# Reviewing an antibody Fv against a Lactobacillales head-tail adaptor protein

The antibody covered a patch of strands and adjoining loops on a head-tail adaptor protein from Lactobacillales. This surface mixed charged and polar side chains with tyrosines and a methionine. All structures and effects on binding described here were computed by a model, not measured.

Target sequence: MYAPQKLKAQSKAQVEDGIGGFNESWRDYKSFDGYIDLLQGSDLTNAQNAFIEESTHVLIIPQYQAGITDDMRILDESNRWYEITYADDPVNIQHHNELYLKFGGVLDG

Starting Fv: VH: QITLKESGPTLVKPTQTLTLTCTFSGFSLTTTGTGVSWIRQPPGKALEWLALIVWNDEKVNNPSLKSRLTVTKDTSKNQVVLTMTNMDPVDTATYYCAREFNNGDFDYWGQGTLVTVSS VL: DIQMTQSPSSLSTSVGDRVTITCRASQGISKYLAWYQQKPGKAPKLLIYEASKLYSGVASRFSGSGSGTDFTFTISSLQPEDVATYFCQQDYTSLYTFGQGTKLEIK

The predicted pose of the binder on its target:
Amino acid sequence: MYAPQKLKAQSKAQVEDGIGGFNESWRDYKSFDGYIDLLQGSDLTNAQNAFIEESTHVLIIPQYQAGITDDMRILDESNRWYEITYADDPVNIQHHNELYLKFGGVLDG
Amino acid sequence: QITLKESGPTLVKPTQTLTLTCTFSGFSLTTTGTGVSWIRQPPGKALEWLALIVWNDEKVNNPSLKSRLTVTKDTSKNQVVLTMTNMDPVDTATYYCAREFNNGDFDYWGQGTLVTVSS
Amino acid sequence: DIQMTQSPSSLSTSVGDRVTITCRASQGISKYLAWYQQKPGKAPKLLIYEASKLYSGVASRFSGSGSGTDFTFTISSLQPEDVATYFCQQDYTSLYTFGQGTKLEIK
Repeated sequence: MYAPQKLKAQSKAQVEDGIGGFNESWRDYKSFDGYIDLLQGSDLTNAQNAFIEESTHVLIIPQYQAGITDDMRILDESNRWYEITYADDPVNIQHHNELYLKFGGVLDG
Repeated sequence: QITLKESGPTLVKPTQTLTLTCTFSGFSLTTTGTGVSWIRQPPGKALEWLALIVWNDEKVNNPSLKSRLTVTKDTSKNQVVLTMTNMDPVDTATYYCAREFNNGDFDYWGQGTLVTVSS
Repeated sequence: DIQMTQSPSSLSTSVGDRVTITCRASQGISKYLAWYQQKPGKAPKLLIYEASKLYSGVASRFSGSGSGTDFTFTISSLQPEDVATYFCQQDYTSLYTFGQGTKLEIK
């Protein structure tokens, strides 16, 4: 039995680079508690979705969070970040979120 | 300058459908991560959250009212529209639209519009 | 849904006094609680988010604390302009709920 992690979803924002173009930066969108677990062999063996096969982790959010999409990333308290590889269709279900993640690394700082 | 403003009828008869429009400026619902909610307050009573619509067109309705509520957006006009069916005198309230800040904290609110439901 | 209960429902106190208002959630909501001020005839104003973080431009006499189910909002030294109703709100889930409010008056 694990305690939930404190997590945030971040979205991309464009910031002017001062020379007529834009850089992307990440900004906070939502903070929530959730459970990130390493995907196990049985999860991968049963998967028929290519996005799930590329994933390293799954995130369960038992308290429904609207608006989290696969162009966002997940950041934990240890500055580990995860790409969202597959997000549940949010339409018509408001019980929980299930997100498939790929570990991306640790942010400096 | 971020602003929101509610518009629509101020008097509605029981059983009629209420349509309210939130017009906003200074932000866009095309921006990833933005959302607008409708929230009402009966005179002298607690705030009640009604509905949320977010940038990706996901919609969340208060479960106690869900069959009565429809929320839509027109991002080209910076508008969100609430439709609430089968109005009853208990629905008399000030109706607000509000921008979501940081996962459901509402940092900018419209001034509100009082809707009275009476015969 | 998650019910939010405030205490007290009203209080009357003097300028300069310390004011404490509590909010209890019907289940654990971690730190995902906000406090609002609402003056008569006006929309609510966000004061505090994530239980303890002061929103930009809000006076430092306002503070919040708590986690889990029990939360406290404090005005360190009451000013005349602080007469208002104060509400808590959970954003632990996107099915938001508000407390019933605490009416604060002078004297």

Residues are numbered sequentially along each chain, not by an antibody scheme. At the start, the heavy-chain CDR-H2 loop lay against target Y64, A66, G67, T69 and M72, while CDR-H3 and light-chain CDR-L1 met the stretch from target K30 to D33. Each candidate was made from the best design so far, called the reference, and compared with it.

## 1. Heavy-chain V60H

Heavy-chain V60H was predicted to weaken binding. In CDR-H2, the valine had only grazed target Y64, A66 and Q94. A larger, more polar histidine may have fitted poorly there, but the candidate could not be placed reliably on the target. The starting design remained the reference.

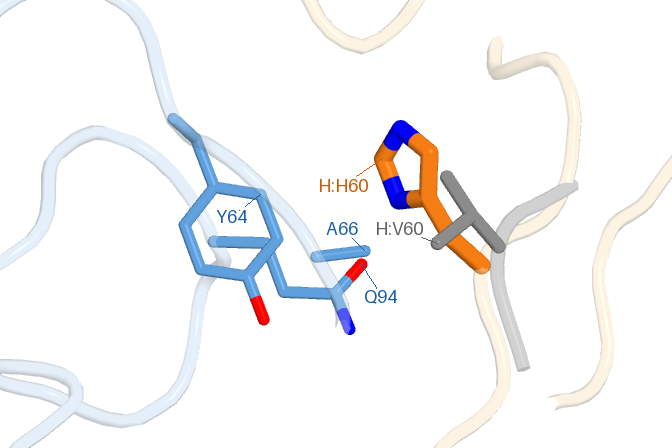
Heavy-chain V60H beside target Y64, A66 and Q94, with the old side chain in gray, the new one in orange and target residues in blue. Only one of the repeated predictions is pictured each time, with dashes for its possible hydrogen bonds; the text goes by what most predictions agree on, which may be fewer bonds.

## 2. Heavy-chain N103I/light-chain Y92N

Together, heavy-chain N103I/light-chain Y92N were predicted to diminish binding. The CDR-H3 asparagine had hydrogen-bonded to target K30 and the S31 backbone, and the CDR-L3 tyrosine had rested on target Q63. An isoleucine side chain cannot make such bonds, but with paired swaps and an uncertain pose, neither could be blamed alone. Both were dropped.

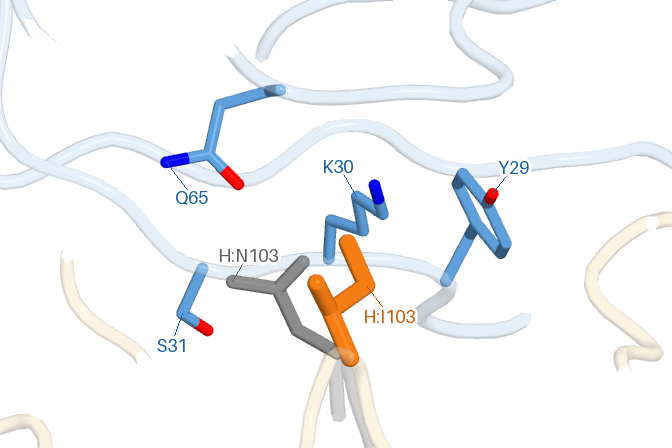
Heavy-chain N103I, laid onto the reference pose, near target Y29, K30, S31 and Q65.

## 3. Light-chain Y32V

For light-chain Y32V, the prediction was weaker binding. This CDR-L1 tyrosine had lain across target S31, F32 and D33, hydrogen-bonding to D33 and the F32 backbone. Valine has neither its reach nor its hydroxyl, a plausible explanation that no dependable pose was available to confirm. The reference stood.

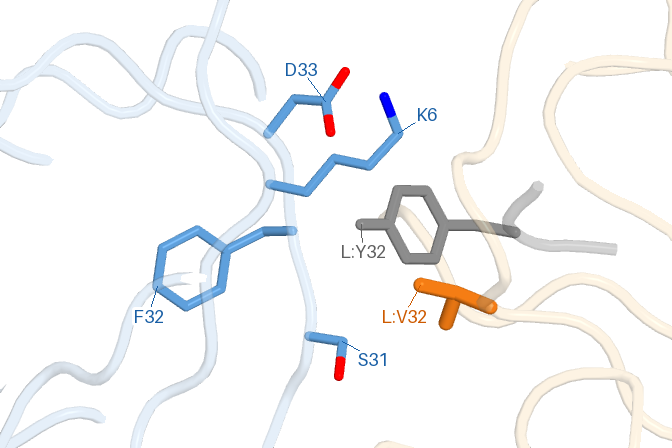
Light-chain Y32V with target K6, S31, F32 and D33.

## 4. Heavy-chain G33M

Heavy-chain G33M left predicted binding about the same. The CDR-H1 glycine had brushed target Y29 and M72, whereas methionine settled against target S11. Light-chain Y92 also gained contact with target D33. The added packing brought no evident benefit, and the swap was not kept.

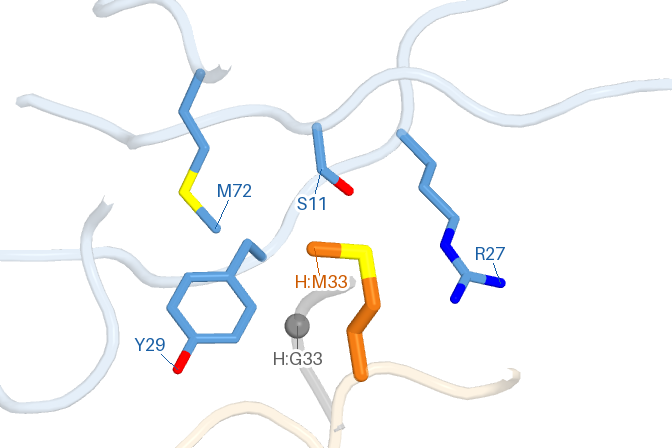
Heavy-chain G33M among target S11, R27, Y29 and M72.

## 5. Heavy-chain T32S

The heavy-chain T32S swap was predicted to strengthen binding. The CDR-H1 threonine had leaned on target S11 and hydrogen-bonded through its own backbone to target R27. Serine used its backbone to bond to both, and light-chain K31 came against target K6. Removing the methyl group may have let the backbone approach more favorably. This candidate became the reference.

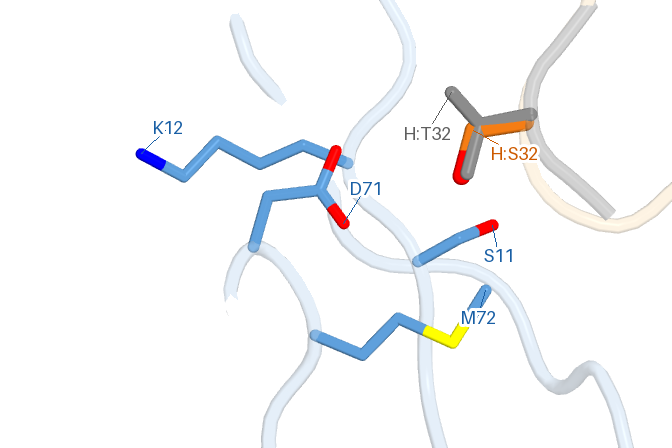
Heavy-chain T32S near target S11, K12, D71 and M72.

## 6. Heavy-chain N103D/light-chain S94R

Combining heavy-chain N103D/light-chain S94R was predicted to weaken binding. The asparagine had contacted target K30 and S31 and bonded to the S31 backbone, while the CDR-L3 serine had scarcely reached target Y64. Both swaps added charge, and arginine added bulk, but without a reliable pose the cause stayed unresolved. Neither was retained.

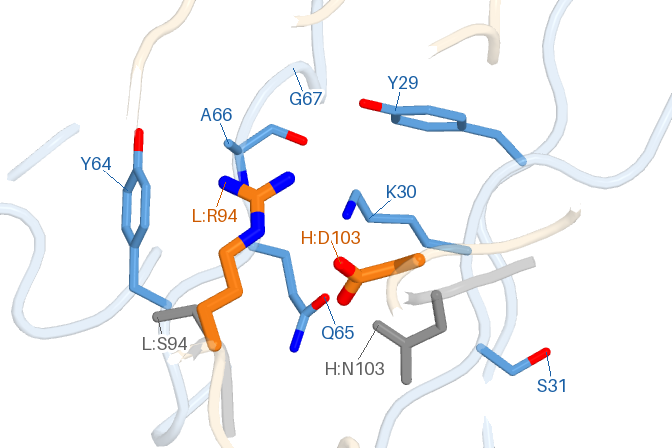
Heavy-chain N103D/light-chain S94R, laid onto the reference pose, with target Y29, K30, S31, Y64, Q65, A66 and G67.

## 7. Heavy-chain W55F

Heavy-chain W55F was predicted to boost binding. In CDR-H2, tryptophan had packed against target T69 and M72 and hydrogen-bonded to the G67 backbone. Phenylalanine gave up that bond but kept the packing and extended it to target Y29 and G67. The smaller ring probably fitted this partly nonpolar patch better, and it was carried forward.

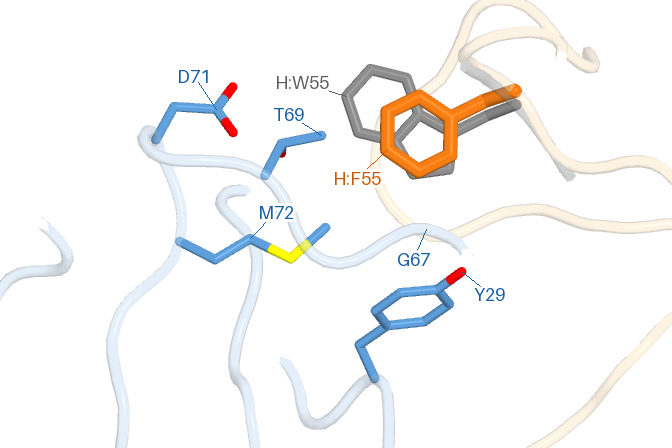
Heavy-chain W55F with target Y29, G67, T69, D71 and M72.

## 8. Light-chain L95F

With light-chain L95F, predicted binding hardly changed. The CDR-L3 leucine had made no lasting contact, while phenylalanine reached target Y64 and Q94. Nearby, the light-chain Y92 backbone bonded to target Q65, and light-chain T93 and S94 bonded to the target Y64 backbone. These gains did not explain the flat outcome, and the reference was unchanged.

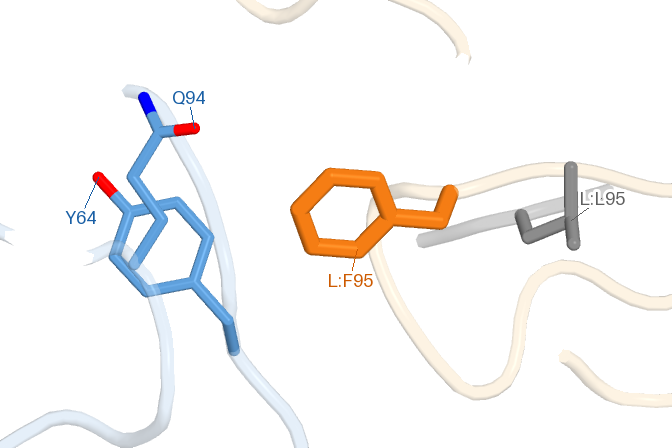
Light-chain L95F beside target Y64 and Q94.

## 9. Heavy-chain T34L/light-chain Y92Q

The pair heavy-chain T34L/light-chain Y92Q was predicted to diminish binding sharply. The CDR-H1 threonine had only skimmed target R27 and Y29, and the tyrosine had rested on target Q63. Crowding by leucine or loss of the aromatic ring could have been responsible, but no trustworthy pose emerged. The pair was discarded.

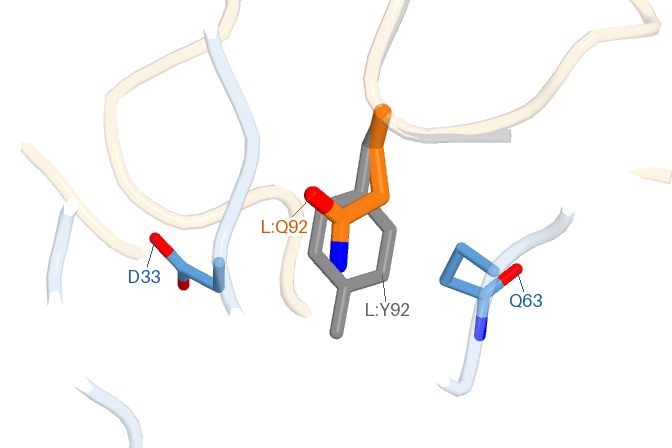
Light-chain Y92Q near target D33 and Q63.

## 10. Light-chain T93N

Light-chain T93N was predicted to leave binding essentially unchanged. Asparagine packed against target Q63, which the CDR-L3 threonine had touched only lightly. Closer contact with this flexible, polar side chain apparently counted for little, and threonine stayed.

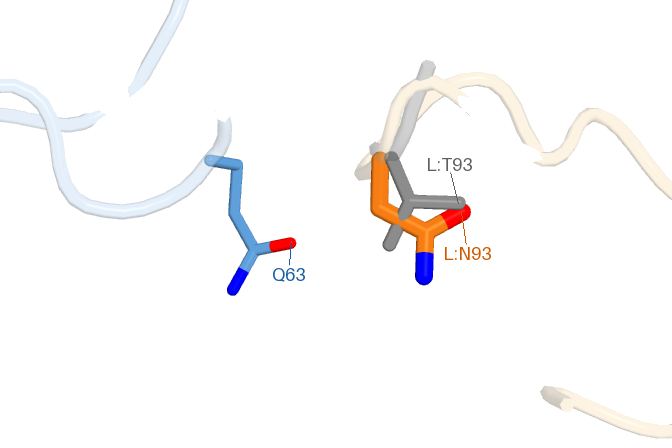
Light-chain T93N next to target Q63.

## 11. Heavy-chain N102R/light-chain L95F

Heavy-chain N102R/light-chain L95F was predicted to strengthen binding. In CDR-H3, asparagine's hydrogen bonds to target S31 gave way to a salt bridge between arginine and target D28. Phenylalanine again met target Y64 and Q94, and CDR-L3 gained hydrogen bonds to target K30, Q65 and the Y64 backbone. Heavy-chain F55 and E58 stopped packing against target G67 and Y64, respectively.

Since L95F alone had been neutral on the same reference, the gain seemed to need the arginine, perhaps for its charge pairing and possibly in cooperation with the phenylalanine. Both swaps entered the reference.

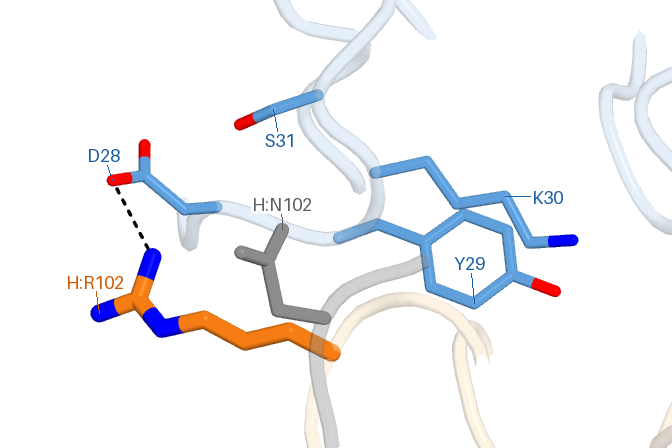
Heavy-chain N102R with target D28, Y29, K30 and S31.

## 12. Heavy-chain D105A/light-chain Y32N

Making heavy-chain D105A/light-chain Y32N together was predicted to boost binding. Neither aspartate nor alanine at this CDR-H3 position held a steady target contact. The light-chain asparagine traded tyrosine's broad contacts for a hydrogen bond to the target S31 backbone. Heavy-chain R102 and N103 gained bonds to the backbone of target D28 and Y29, respectively, and heavy-chain F55 regained target G67. Losses included the salt bridge from heavy-chain E100 to target K30 and the bond from light-chain S30 to target D33.

CDR-H3 may have settled better along the target strand, and asparagine offered a polar group that the earlier valine lacked. Neither swap was tested alone, and both were kept.

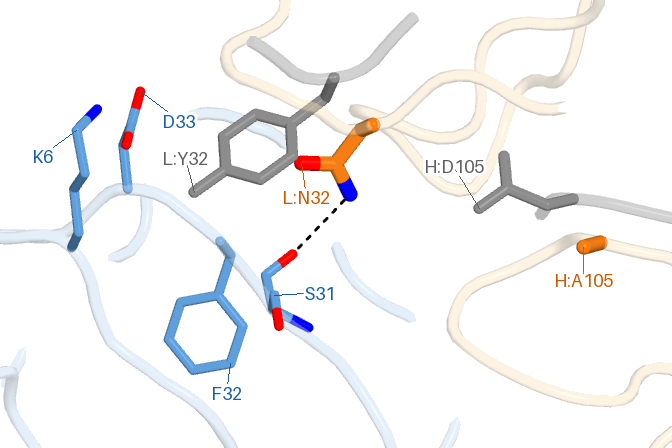
Heavy-chain D105A/light-chain Y32N with target K6, S31, F32 and D33.

## 13. Heavy-chain N103D/light-chain T93S

Heavy-chain N103D/light-chain T93S made little difference to predicted binding. Aspartate preserved asparagine's bonds to the target Y29 and S31 backbone and added contacts with K30 and S31, while serine stayed against target Q63. Heavy-chain E100 recovered its salt bridge to target K30, but heavy-chain R102 lost its bond to the target D28 backbone and its packing against Y29. Gains and losses may have cancelled, and the reference stood.

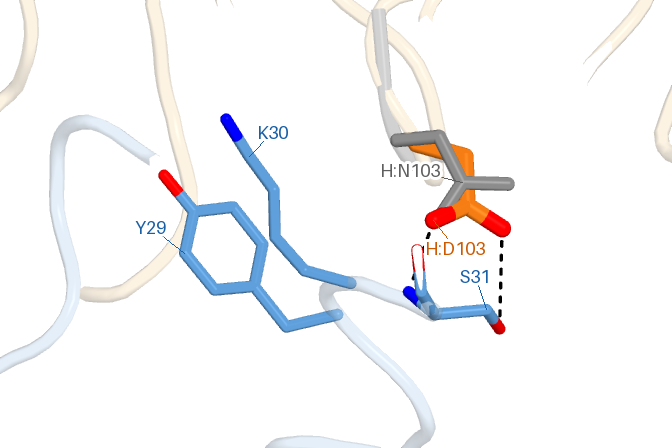
Heavy-chain N103D beside target Y29, K30 and S31.

## 14. Light-chain T93S

On its own, light-chain T93S was predicted to keep binding about level. Serine met target Q63 as threonine had, so the methyl group appeared dispensable. This also suggested that heavy-chain N103D had been roughly neutral in the previous candidate. The swap was not adopted.

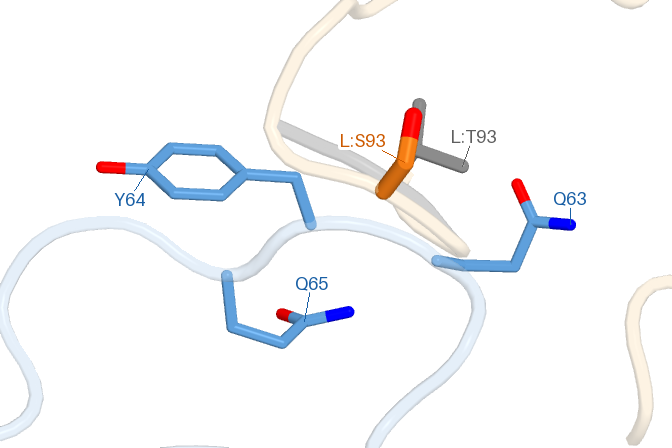
Light-chain T93S near target Q63, Y64 and Q65.

## 15. Heavy-chain R102W/light-chain S94M

The swaps heavy-chain R102W/light-chain S94M were predicted to weaken binding. Tryptophan lay against target K8, D28 and S31 but lacked arginine's bond to the D28 backbone. Methionine contacted target Y64, Q65 and A66 but lost serine's bonds to K30 and the Y64 and A66 backbone. Light-chain F95 also slipped off target Y64. Exchanging hydrogen bonds for bulk probably suited this polar surface poorly, though each swap's share was unknown. Both were dropped.

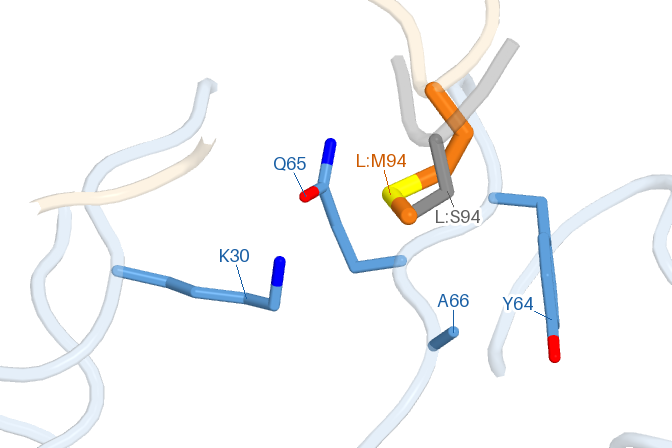
Light-chain S94M among target K30, Y64, Q65 and A66.

## 16. Heavy-chain N56M/light-chain Y92T

Heavy-chain N56M/light-chain Y92T was predicted to diminish binding greatly. In CDR-H2, methionine rested on target T69 as asparagine had. Threonine kept the backbone-mediated bond to target Q65 but lost tyrosine's bond to D33 and its packing against D33 and Q63. Farther away, heavy-chain R102 and light-chain N32 lost their bonds to the target backbone. The contacts pointed toward the missing tyrosine, although methionine could not be cleared. The reference was retained.

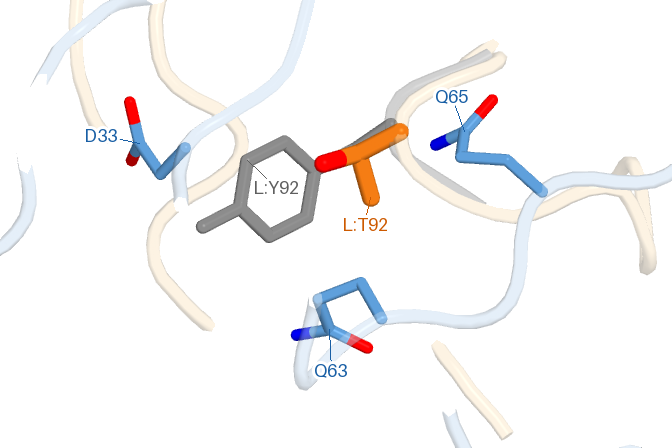
Light-chain Y92T with target D33, Q63 and Q65.

## The final design

Candidate 12 was the best overall, carrying heavy-chain T32S/W55F/N102R/D105A and light-chain Y32N/L95F. Together these swaps were predicted to strengthen binding greatly over the start, with moderate confidence in the modelled interface.

Final Fv: VH: QITLKESGPTLVKPTQTLTLTCTFSGFSLTTSGTGVSWIRQPPGKALEWLALIVFNDEKVNNPSLKSRLTVTKDTSKNQVVLTMTNMDPVDTATYYCAREFRNGAFDYWGQGTLVTVSS VL: DIQMTQSPSSLSTSVGDRVTITCRASQGISKNLAWYQQKPGKAPKLLIYEASKLYSGVASRFSGSGSGTDFTFTISSLQPEDVATYFCQQDYTSFYTFGQGTKLEIK

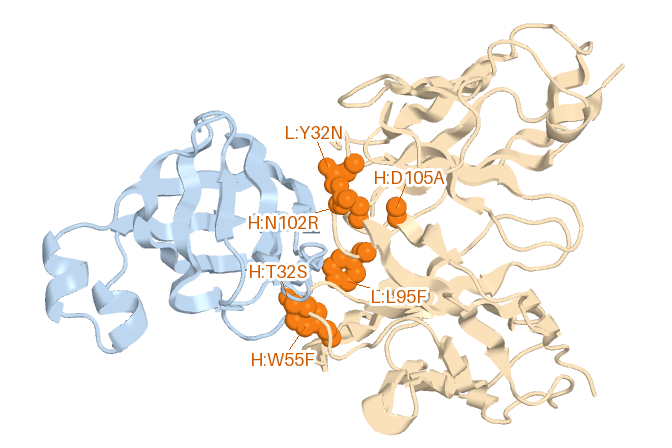
The whole final complex, with the target in pale blue, the binder in pale orange and side chains that differ from the start as orange spheres.

## What this target wants from a binder

Along the target strand from D28 to S31, the predictions favored polar partners that could bond to its backbone: arginine at heavy-chain 102, asparagine at heavy-chain 103 and asparagine at light-chain 32, the last tested only alongside heavy-chain D105A. Aspartate at heavy-chain 103 appeared tolerable in the final setting.

Around the target loops, they favored well-fitted aromatic rings among hydrogen-bonding neighbors. Heavy-chain F55 covered target G67, T69 and M72, and heavy-chain E58, never varied, bonded to target Y64 and G67. Light-chain Y92 spanned target D33 and Q63, while the small, polar light-chain S94 linked target K30 to the Y64 loop. Light-chain F95 met target Y64 but gave no gain alone. In CDR-H1, serine was preferred to threonine at heavy-chain 32, whereas light-chain 93 accepted threonine, serine or asparagine about equally.

The predictions argued against histidine at heavy-chain 60 and valine at light-chain 32. Every candidate that replaced light-chain Y92, enlarged light-chain S94 or put a hydrophobic residue at heavy-chain 102 or 103 also fared worse, although each carried a second swap. Overall, they favored preserving the hydrogen bonds to the target backbone over simply adding packing.